# An antibody interface on a BsaWI family restriction enzyme

The starting design is an antibody Fv that sits across a loop, a short strand and a helix of its target, a BsaWI family type II restriction enzyme from an uncultured Duncaniella species. The target sequence may represent just one domain.

Target sequence: MLPNHCIIYTRQNKKFCFGCVQCKTSIRDRVTRDREPSIHAMESCFWSIVFVLDGDYLKNPKFQNMVNGGTKEFPENGWHGMYDVSGVYNIGRIYPLDLDFKVLRKHSKKAAEDWMKRRQWFKNDWTPE

Starting design: VH: EVQLQQSGPELVQPGASVKISCKTSGYDITKLWNHWVKQSHGKSLEWIGGIYPLARILSYKQSFKDKATLTVDKSSSTAYMELNSLTSEDSAVYYCATNHFSYWGQGTLVTVSA VL: DILLTQSPAILSVSPGERVSFSCRASQSILDNLHWFQQRINGSPRLLIEYTDILKSGIPSRFSGSGSGTDFTLTINSVESEDIADYYCQQSVYGELTFGSGTKLEIK

Backbone model:
């Protein structure tokens, strides 16, 4: 399993991939296909997110549940976060993207810090796949 | 700059209906969440529901699903909430709020008395 | 439904003191916890969104912290204008909920 894009953190002139990002203009046709790679990335301890320009499909509760999890049909979340460029949706792991990206910057900093802690905890044998 | 102006206080009898207005200026009302919130005297805030016209979303808290009706009139830039079958438990201040609660109306007092 | 329990119901402090407001969720709400201020006869005002992001125009003496189920709003040096009711609010599930509220008094 591989991310669409790698999110890089630099520390002491070393680069670390700690997350995966997907970018979609519309995910109506591909949400099921894109969800599985995201889940595999999260199982490998990567931060997995998606940007969506056209969030119209989020009107349907099924797609909201595919993102958020916590239902019988979708017990697990599909991503750590979905960032809605339209700014319409704010429900669970679906965040409205603001102009200065405050929420995204906070989430990415937290994800990088958590990845660094986990790496130290498992030592050298826990190199991301 | 977004501003929300609500209609004035209402004194109504039990069993009647009331329709509260919330006029939005400074932004396109169809591109905003239009939320309604209840606050009984000395009590906390309680979300009633919300409507986002452009995205065609209408959502209610389950306990208000049969009590409240939310609409938006695009031409007058005004959101409405109608409360039906009023009882004394419906006496409260009602607020409209928008843009993920960044902007609030001044509140509308509804008093239900015999 | 997600219950948000705020404690204590009333806080009485002197000007200049540090004060903290507690909000506890009945189950995890991630970082989707927001704080509001409501002065007497006023409408609610959004102070902090997503746990710790301060809204533009809100004084820096306000801050937020927490995650999951336990969240805190802090005023590091209380001023007389801070007399108000404070509410937390969550947005994780389809229904939005507000906490029970904490009243701040200055003595």
């Amino acid at each position: 399993m591989l991310p669409n894009h790698c999110i890089i953190y630099t520390r002491q002139n070393k680069k670390f991939c700690f997350g995966c990002v997907q970018c979609k203009t519309s995910i109506r046709d591909r949400v099921t296909r894109d969800r599985e790679p995201s889940i595999h990335a999260m199982e490998s301890c990567f931060w997995s997110i998606v940007f969506v320009l056209d969030g119209d499909y989020l009107k349907n509760p099924k797609f909201q549940n595919m993102v958020n999890g916590g239902t019988k049909e979708f017990p697990e979340n599909g991503w750590h976060g979905m960032y809605d460029v339209s700014g319409v949706y704010n429900i669970g792991r679906i965040y409205p993207l603001d102009l200065d990206f405050k929420v995204l910057r906070k989430h990415s900093k937290k994800a990088a810090e958590d990845w660094m802690k986990r790496r130290q905890w498992f030592k050298n044998d826990w190199t991301p796949e | 700059e977004v501003q929300l102006q609500q209609s004035g206080p209402e004194l109504v009898q039990p069993g009647a209906s009331v329709k509260i207005s919330c006029k939005t200026s400074g932004y396109d009302i169809t591109k905003l969440w239009n939320h309604w919130v209840k606050q009984s005297h000395g009590k906390s805030l309680e979300w009633i529901g919300g409507i986002y016209p452009l995205a065609r979303i209408l959502s209610y808290k389950q306990s208000f699903k049969d009590k409240a009706t939310l609409t938006v009139d695009k031409s007058s830039s005004t959101a409405y909430m109608e409360l039906n079958s009023l009882t004394s438990e419906d006496s409260a201040v009602y607020y409209c709020a928008t843009n993920h609660f960044s902007y609030w109306g001044q509140g509308t007092l509804v008093t239900v008395s015999a | 439904d997600i219950l948000l329990t705020q404690s204590p119901a009333i806080l009485s402090v002197s000007p200049g003191e540090r004060v903290s407001f507690s909000c506890r969720a009945s189950q995890s709400i991630l970082d989707n916890l927001h704080w509001f201020q409501q002065r007497i006869n006023g409408s609610p005002r959004l102070l902090i969104e997503y746990t710790d992001i301060l809204k533009s125009g809100i004084p820096s003496r306000f801050s937020g912290s927490g995650s999951g189920t336990d969240f805190t709003l802090t005023i590091n040096s209380v001023e007389s204008e801070d007399i108000a009711d404070y509410y937390c609010q969550q947005s994780v599930y389809g229904e939005l909920t507000f906490g029970s509220g904490t009243k701040l008094e200055i003595k």

Every structure and effect described here is computed, and none has been confirmed by experiment. Binder residues carry H: for the heavy chain or L: for the light chain, while target residues have no prefix. Numbering is sequential along each chain.

The heavy chain meets the beginning of the target loop, which runs from G87 to R93. H:H100 and H:W33 hydrogen-bond to the backbone of G87 and V88 respectively, H:Y52 rests against V88, and H:I57 against Y89. The light chain takes the rest of the loop, with L:N32, L:S91 and L:V92 around G92 and L:L30 beside R93.

L:Y50 reaches from N90 across the strand at Y95 to the helix at V103 and K106, and L:I53 lies along that helix. L:D31 and L:D52 form salt bridges with K106, and L:D31 also hydrogen-bonds to H107.

Each variant is compared with the parent sequence, meaning the best design up to that point.

## CDR-H2 and the target loop

In the H:I57→D variant, predicted recognition of the target is better. Isoleucine only leans against Y89, whereas aspartate hydrogen-bonds to it. H:W33 and H:Y52 now touch Y89 too, and H:N99 gains a hydrogen bond to the G87 backbone. A tyrosine offers both a ring and a hydroxyl, so the gain may come from giving it a polar partner while aromatic neighbors cover the ring. This substitution is carried forward.

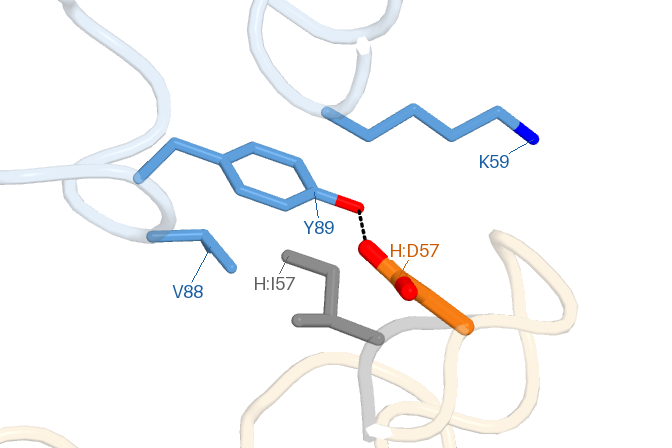
H:I57→D near K59, V88 and Y89, with the old side chain in gray, the new one in orange and target residues in blue. In every panel, a dashed line is a polar contact in that particular model; the discussion ignores those that don't recur across predictions.

## CDR-L2 and CDR-L3

The variant combining L:D52→Q and L:Y93→F is predicted to be strongly affinity-reducing. In the parent, L:D52 pairs with K106 and L:Y93 only grazes I91. The variant cannot be placed reliably on the target, so its contacts are unknown. Losing the charge opposite K106 is a plausible cause, although the two substitutions are not separated here. Neither is kept.

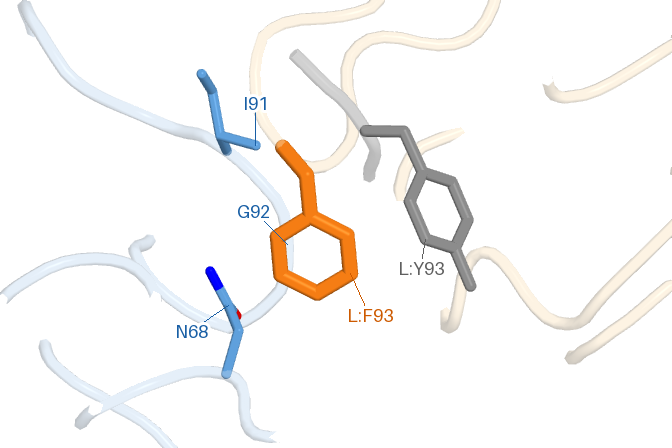
L:Y93→F near N68, I91 and G92, with the variant laid onto the parent's pose.

Against the target, the L:Y50→W form is predicted to perform worse than the parent. The parent tyrosine, in CDR-L2, covers Y95, P96, L99 and V103, a largely hydrophobic patch where strand meets helix. Tryptophan keeps most of this and the backbone hydrogen bond to K106, but touches N90 and leaves L99. Although L:D52 and L:I53 add contact with K106, the larger ring seems to fit the patch less well. Tyrosine stays.

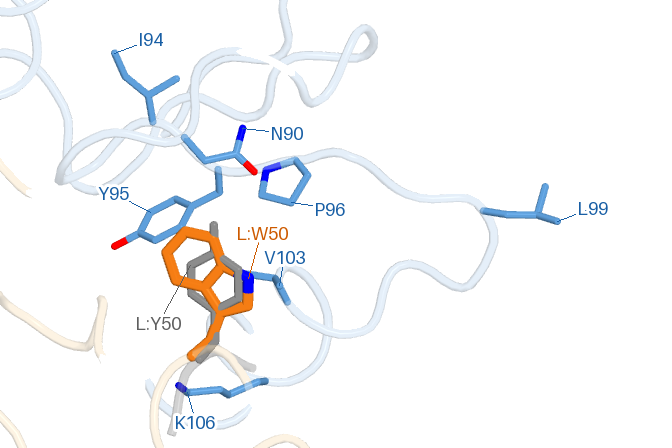
L:Y50→W among N90, Y95, P96, L99, V103 and K106.

With L:Y50→I, modelled recognition is much poorer. Isoleucine retains Y95, V103 and the backbone bond to K106, but no longer reaches P96 or L99. New hydrogen bonds appear from H:N99, L:D31 and L:N32, while those from H:W33 to V88, H:D57 to Y89 and H:H100 to N90 disappear. A shorter, branched side chain probably lets the whole Fv settle differently, and the substitution is dropped.

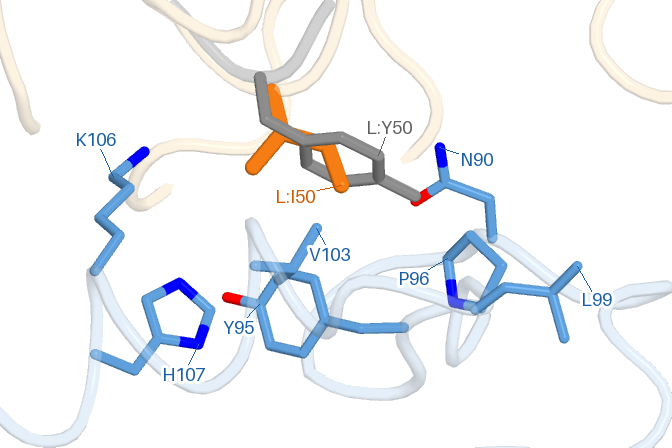
L:Y50→I with Y95, P96, L99, V103 and K106 around it.

Pairing L:D52→E with L:S91→R gives a variant classed as strongly affinity-reducing in the prediction. Glutamate keeps the negative charge, yet it merely touches K106 without forming the salt bridge. Arginine loses the backbone-to-backbone hydrogen bond that serine makes with G92 and only brushes the loop. The bonds from H:N99 to G87 and H:H100 to N90 also go. Both new side chains are longer and may disturb a close fit, but their shares of the loss are unknown. The parent is retained.

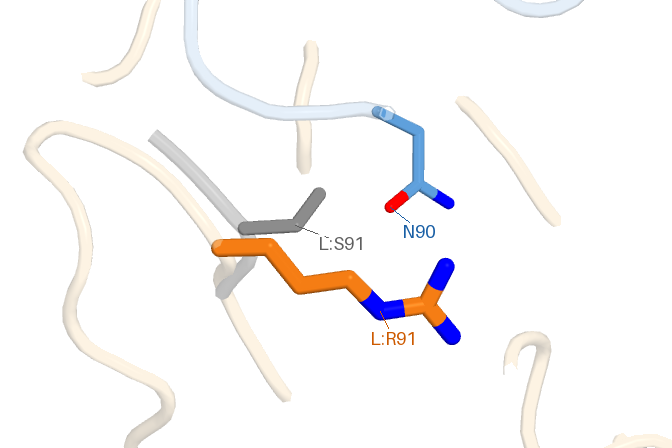
L:S91→R beside target N90.

## CDR-H3 and the contacts along the helix

The H:N99→Y form is expected to bind less well than the parent. Asparagine in CDR-H3 hydrogen-bonds to the G87 backbone, whereas tyrosine finds no lasting contact, and neighboring H:H100 loses touch with P96. An exposed stretch of target backbone apparently suits a compact amide better than a bulky ring. Asparagine stays.

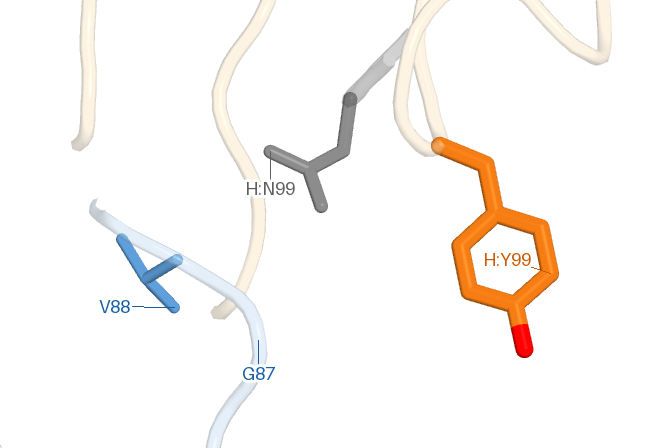
H:N99→Y next to G87 and V88.

In the variant carrying L:I53→Y and L:V92→L, predicted recognition is far poorer. The parent's L:I53 lies against K102 and V103 on the helix, and L:V92 against G92 in the loop. No dependable binding pose emerges for the variant. Both substitutions add bulk at existing contacts, so crowding is possible, but it cannot be traced to either. Both are discarded.

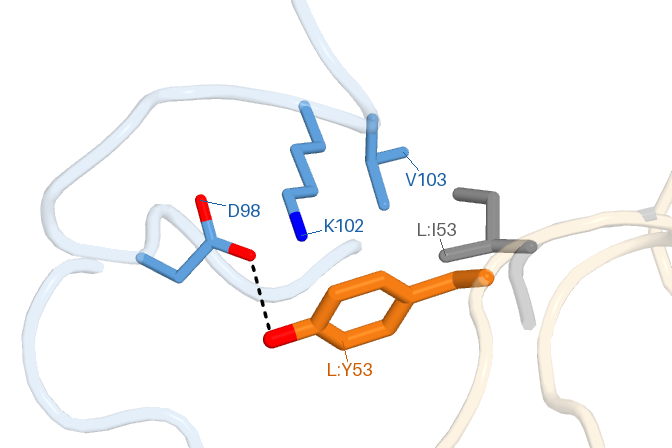
L:I53→Y near D98, K102 and V103.

L:Y50→V is classed as strongly affinity-reducing by the computation. Valine keeps the backbone bond to K106 but gives up the tyrosine's entire contact with Y95, P96, L99 and V103. Across the interface, H:W33 loses V88 and Y89, while H:N99 and H:H100 take up contacts there. The backbone bond is evidently not enough without a side chain that spans the patch. The parent is unchanged.

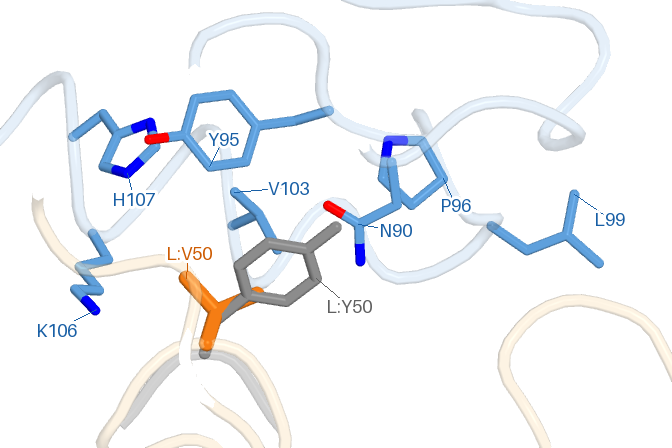
L:Y50→V facing Y95, P96, L99, V103 and K106.

The form with L:Y50→L and L:V92→H is modelled as performing worse than the parent. Like isoleucine, leucine reaches Y95 and V103 but misses P96 and L99, and the same hydrogen bonds from H:W33, H:D57 and H:H100 are lost. Histidine keeps valine's contact with G92 and adds a backbone-to-backbone bond to it. The decline is smaller than with isoleucine or valine, but either substitution could account for that difference. Neither is carried forward.

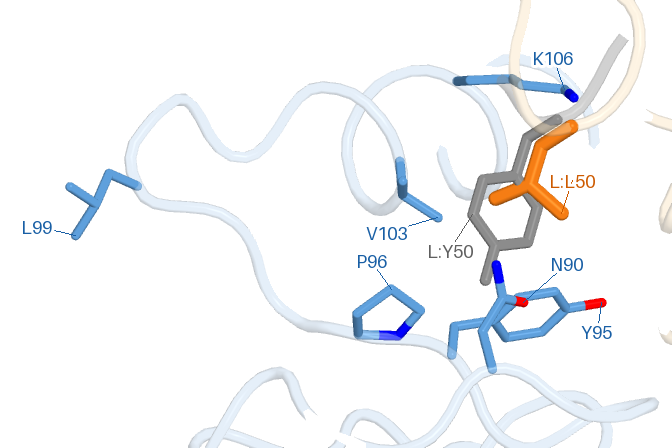
L:Y50→L amid Y95, P96, L99, V103 and K106.

## The outer contacts, from V88 to H107

With H:Y52→F and L:Y93→F together, recognition is predicted to be poorer. Each substitution removes a hydroxyl. H:F52 still rests against V88 and Y89, and L:F93 skims N65, N68 and G92 as well as the I91 that tyrosine grazed. These contacts do not explain the decline, and both tyrosines stay. L:Y93→F is compatible with a defined pose here, which points tentatively to L:D52→Q as the larger problem in the earlier pair.

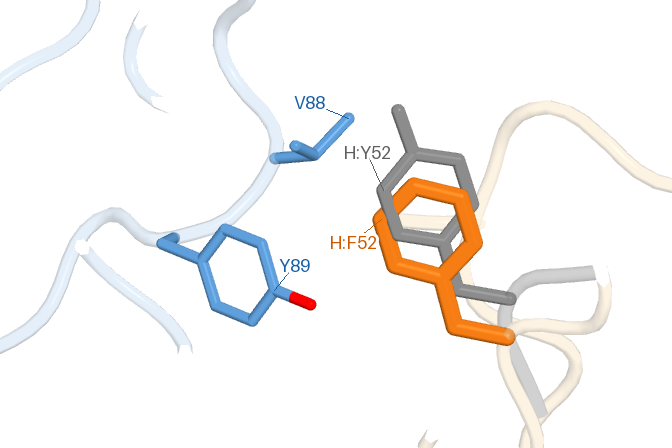
H:Y52→F beside V88 and Y89.

The L:D31→S variant falls in the strongly affinity-reducing class, as computed. Aspartate in CDR-L1 makes both a salt bridge with K106 and a hydrogen bond to H107. With serine, the Fv has no reliable placement on the target. Because this is a single substitution, it is good evidence that the predicted interface depends on this position, probably for a charge and reach that serine lacks. Aspartate is kept.

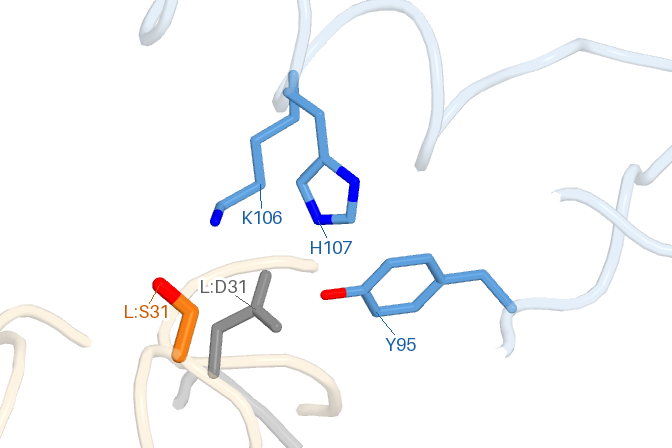
L:D31→S near Y95, K106 and H107.

Against the target, the form with H:W33→Y and L:I53→T is expected to do worse than the parent. Tyrosine keeps contact with V88 and Y89 but loses tryptophan's hydrogen bond to the V88 backbone. The smaller, more polar threonine retains K102 and lets go of V103. H:H100 also loses its bond to N90, and L:E49 comes close to target D98, bringing like charges together. New contacts from H:H100 and L:N32 apparently do not compensate, and the pair is set aside.

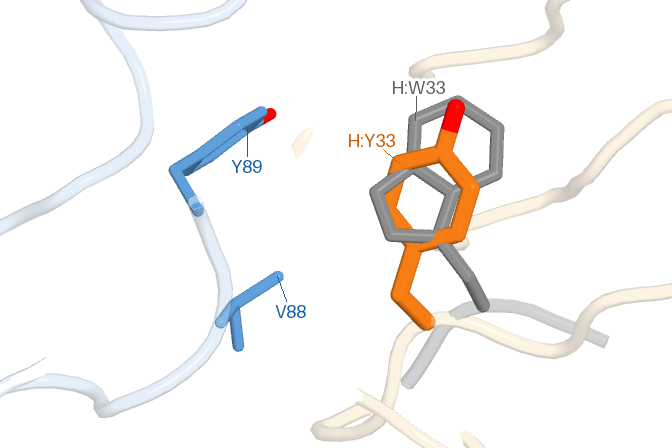
H:W33→Y alongside V88 and Y89.

## CDR-L3 and CDR-L1

In the variant with L:G94→F and L:L96→K, predicted recognition is better. In CDR-L3, glycine hardly reaches I91 and leucine has no consistent target contact. Phenylalanine now lays a hydrophobic ring against I91, while lysine hydrogen-bonds to both the side chain and the backbone of N90.

The heavy chain adjusts: H:W33 releases V88 and H:Y52 releases Y89, while H:N99 engages V88 and H:H100 meets Y89. The gain probably comes from giving two underused positions chemistry that matches the loop, although neither substitution can be credited alone. Both enter the parent sequence.

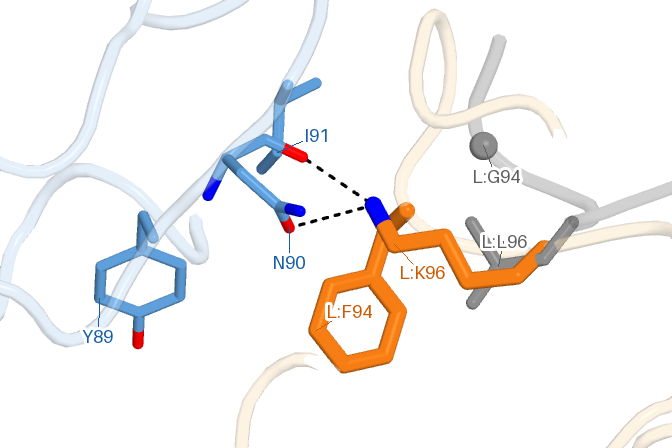
L:G94→F and L:L96→K near Y89, N90 and I91.

Combining H:P53→A with L:D31→E is predicted to be affinity-reducing relative to this new parent. Neither proline nor alanine at H:53 makes steady contact with the target. Glutamate preserves the salt bridge with K106 and the hydrogen bond to H107, and also lies against H107. The contacts therefore leave the loss unexplained. Removing proline could loosen CDR-H2, or the longer acid could be harder to hold in place. Neither substitution is kept.

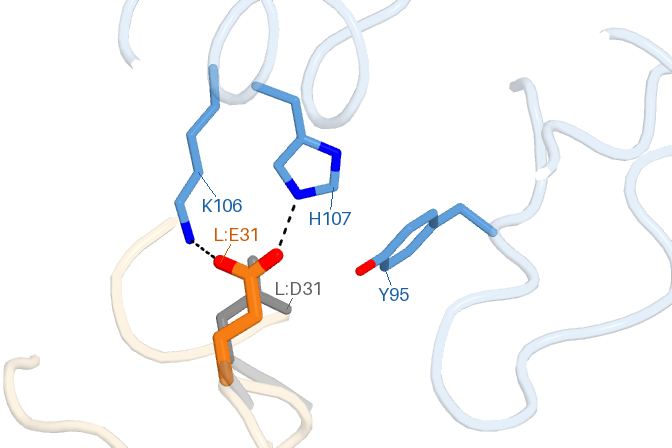
L:D31→E near Y95, K106 and H107.

## The interface as a whole

The best design carries H:I57→D, L:G94→F and L:L96→K. It is predicted to bind far better than the starting design, with a confidently modelled interface. In this complex H:D57 lies against K59, and its earlier hydrogen bond to Y89 is no longer seen.

Final design: VH: EVQLQQSGPELVQPGASVKISCKTSGYDITKLWNHWVKQSHGKSLEWIGGIYPLARDLSYKQSFKDKATLTVDKSSSTAYMELNSLTSEDSAVYYCATNHFSYWGQGTLVTVSA VL: DILLTQSPAILSVSPGERVSFSCRASQSILDNLHWFQQRINGSPRLLIEYTDILKSGIPSRFSGSGSGTDFTLTINSVESEDIADYYCQQSVYFEKTFGSGTKLEIK

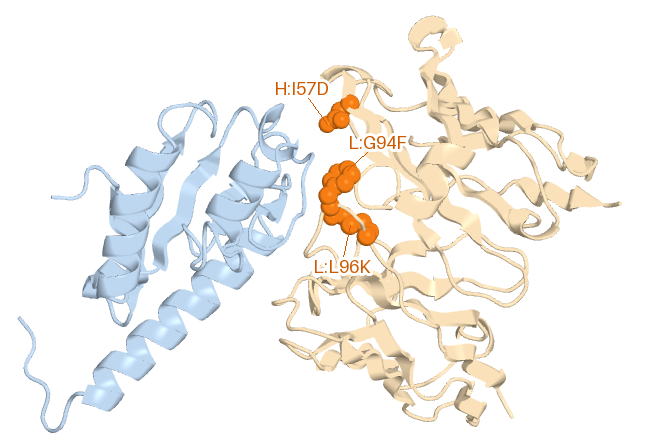
The whole final complex, with the target in pale blue, the binder in pale orange and side chains that differ from the start as orange spheres.

On the helix, the predictions favor aspartates at L:31 and L:52 facing K106, with L:D31 also reaching H107, and the hydrophobic L:I53 beside V103. At the junction of strand and helix they favor tyrosine at L:50, ahead of both a larger ring and shorter aliphatic side chains.

Along the loop, they favor aspartate at H:57, the aromatic H:W33 and H:Y52 over Y89 and V88, and the polar H:N99 and H:H100 against the target backbone. In CDR-L3, the preferred arrangement keeps the small L:S91 and L:V92 next to G92, and combines a ring at L:94 for I91 with a long hydrogen-bond donor at L:96 for N90.

They disfavor removing the charges opposite K106, resizing L:Y50 and placing a bulky ring at H:99. More tentatively, since these substitutions came only in pairs, they argue against lengthening the aspartates at L:31 and L:52 or adding bulk at L:53, L:91 and L:92.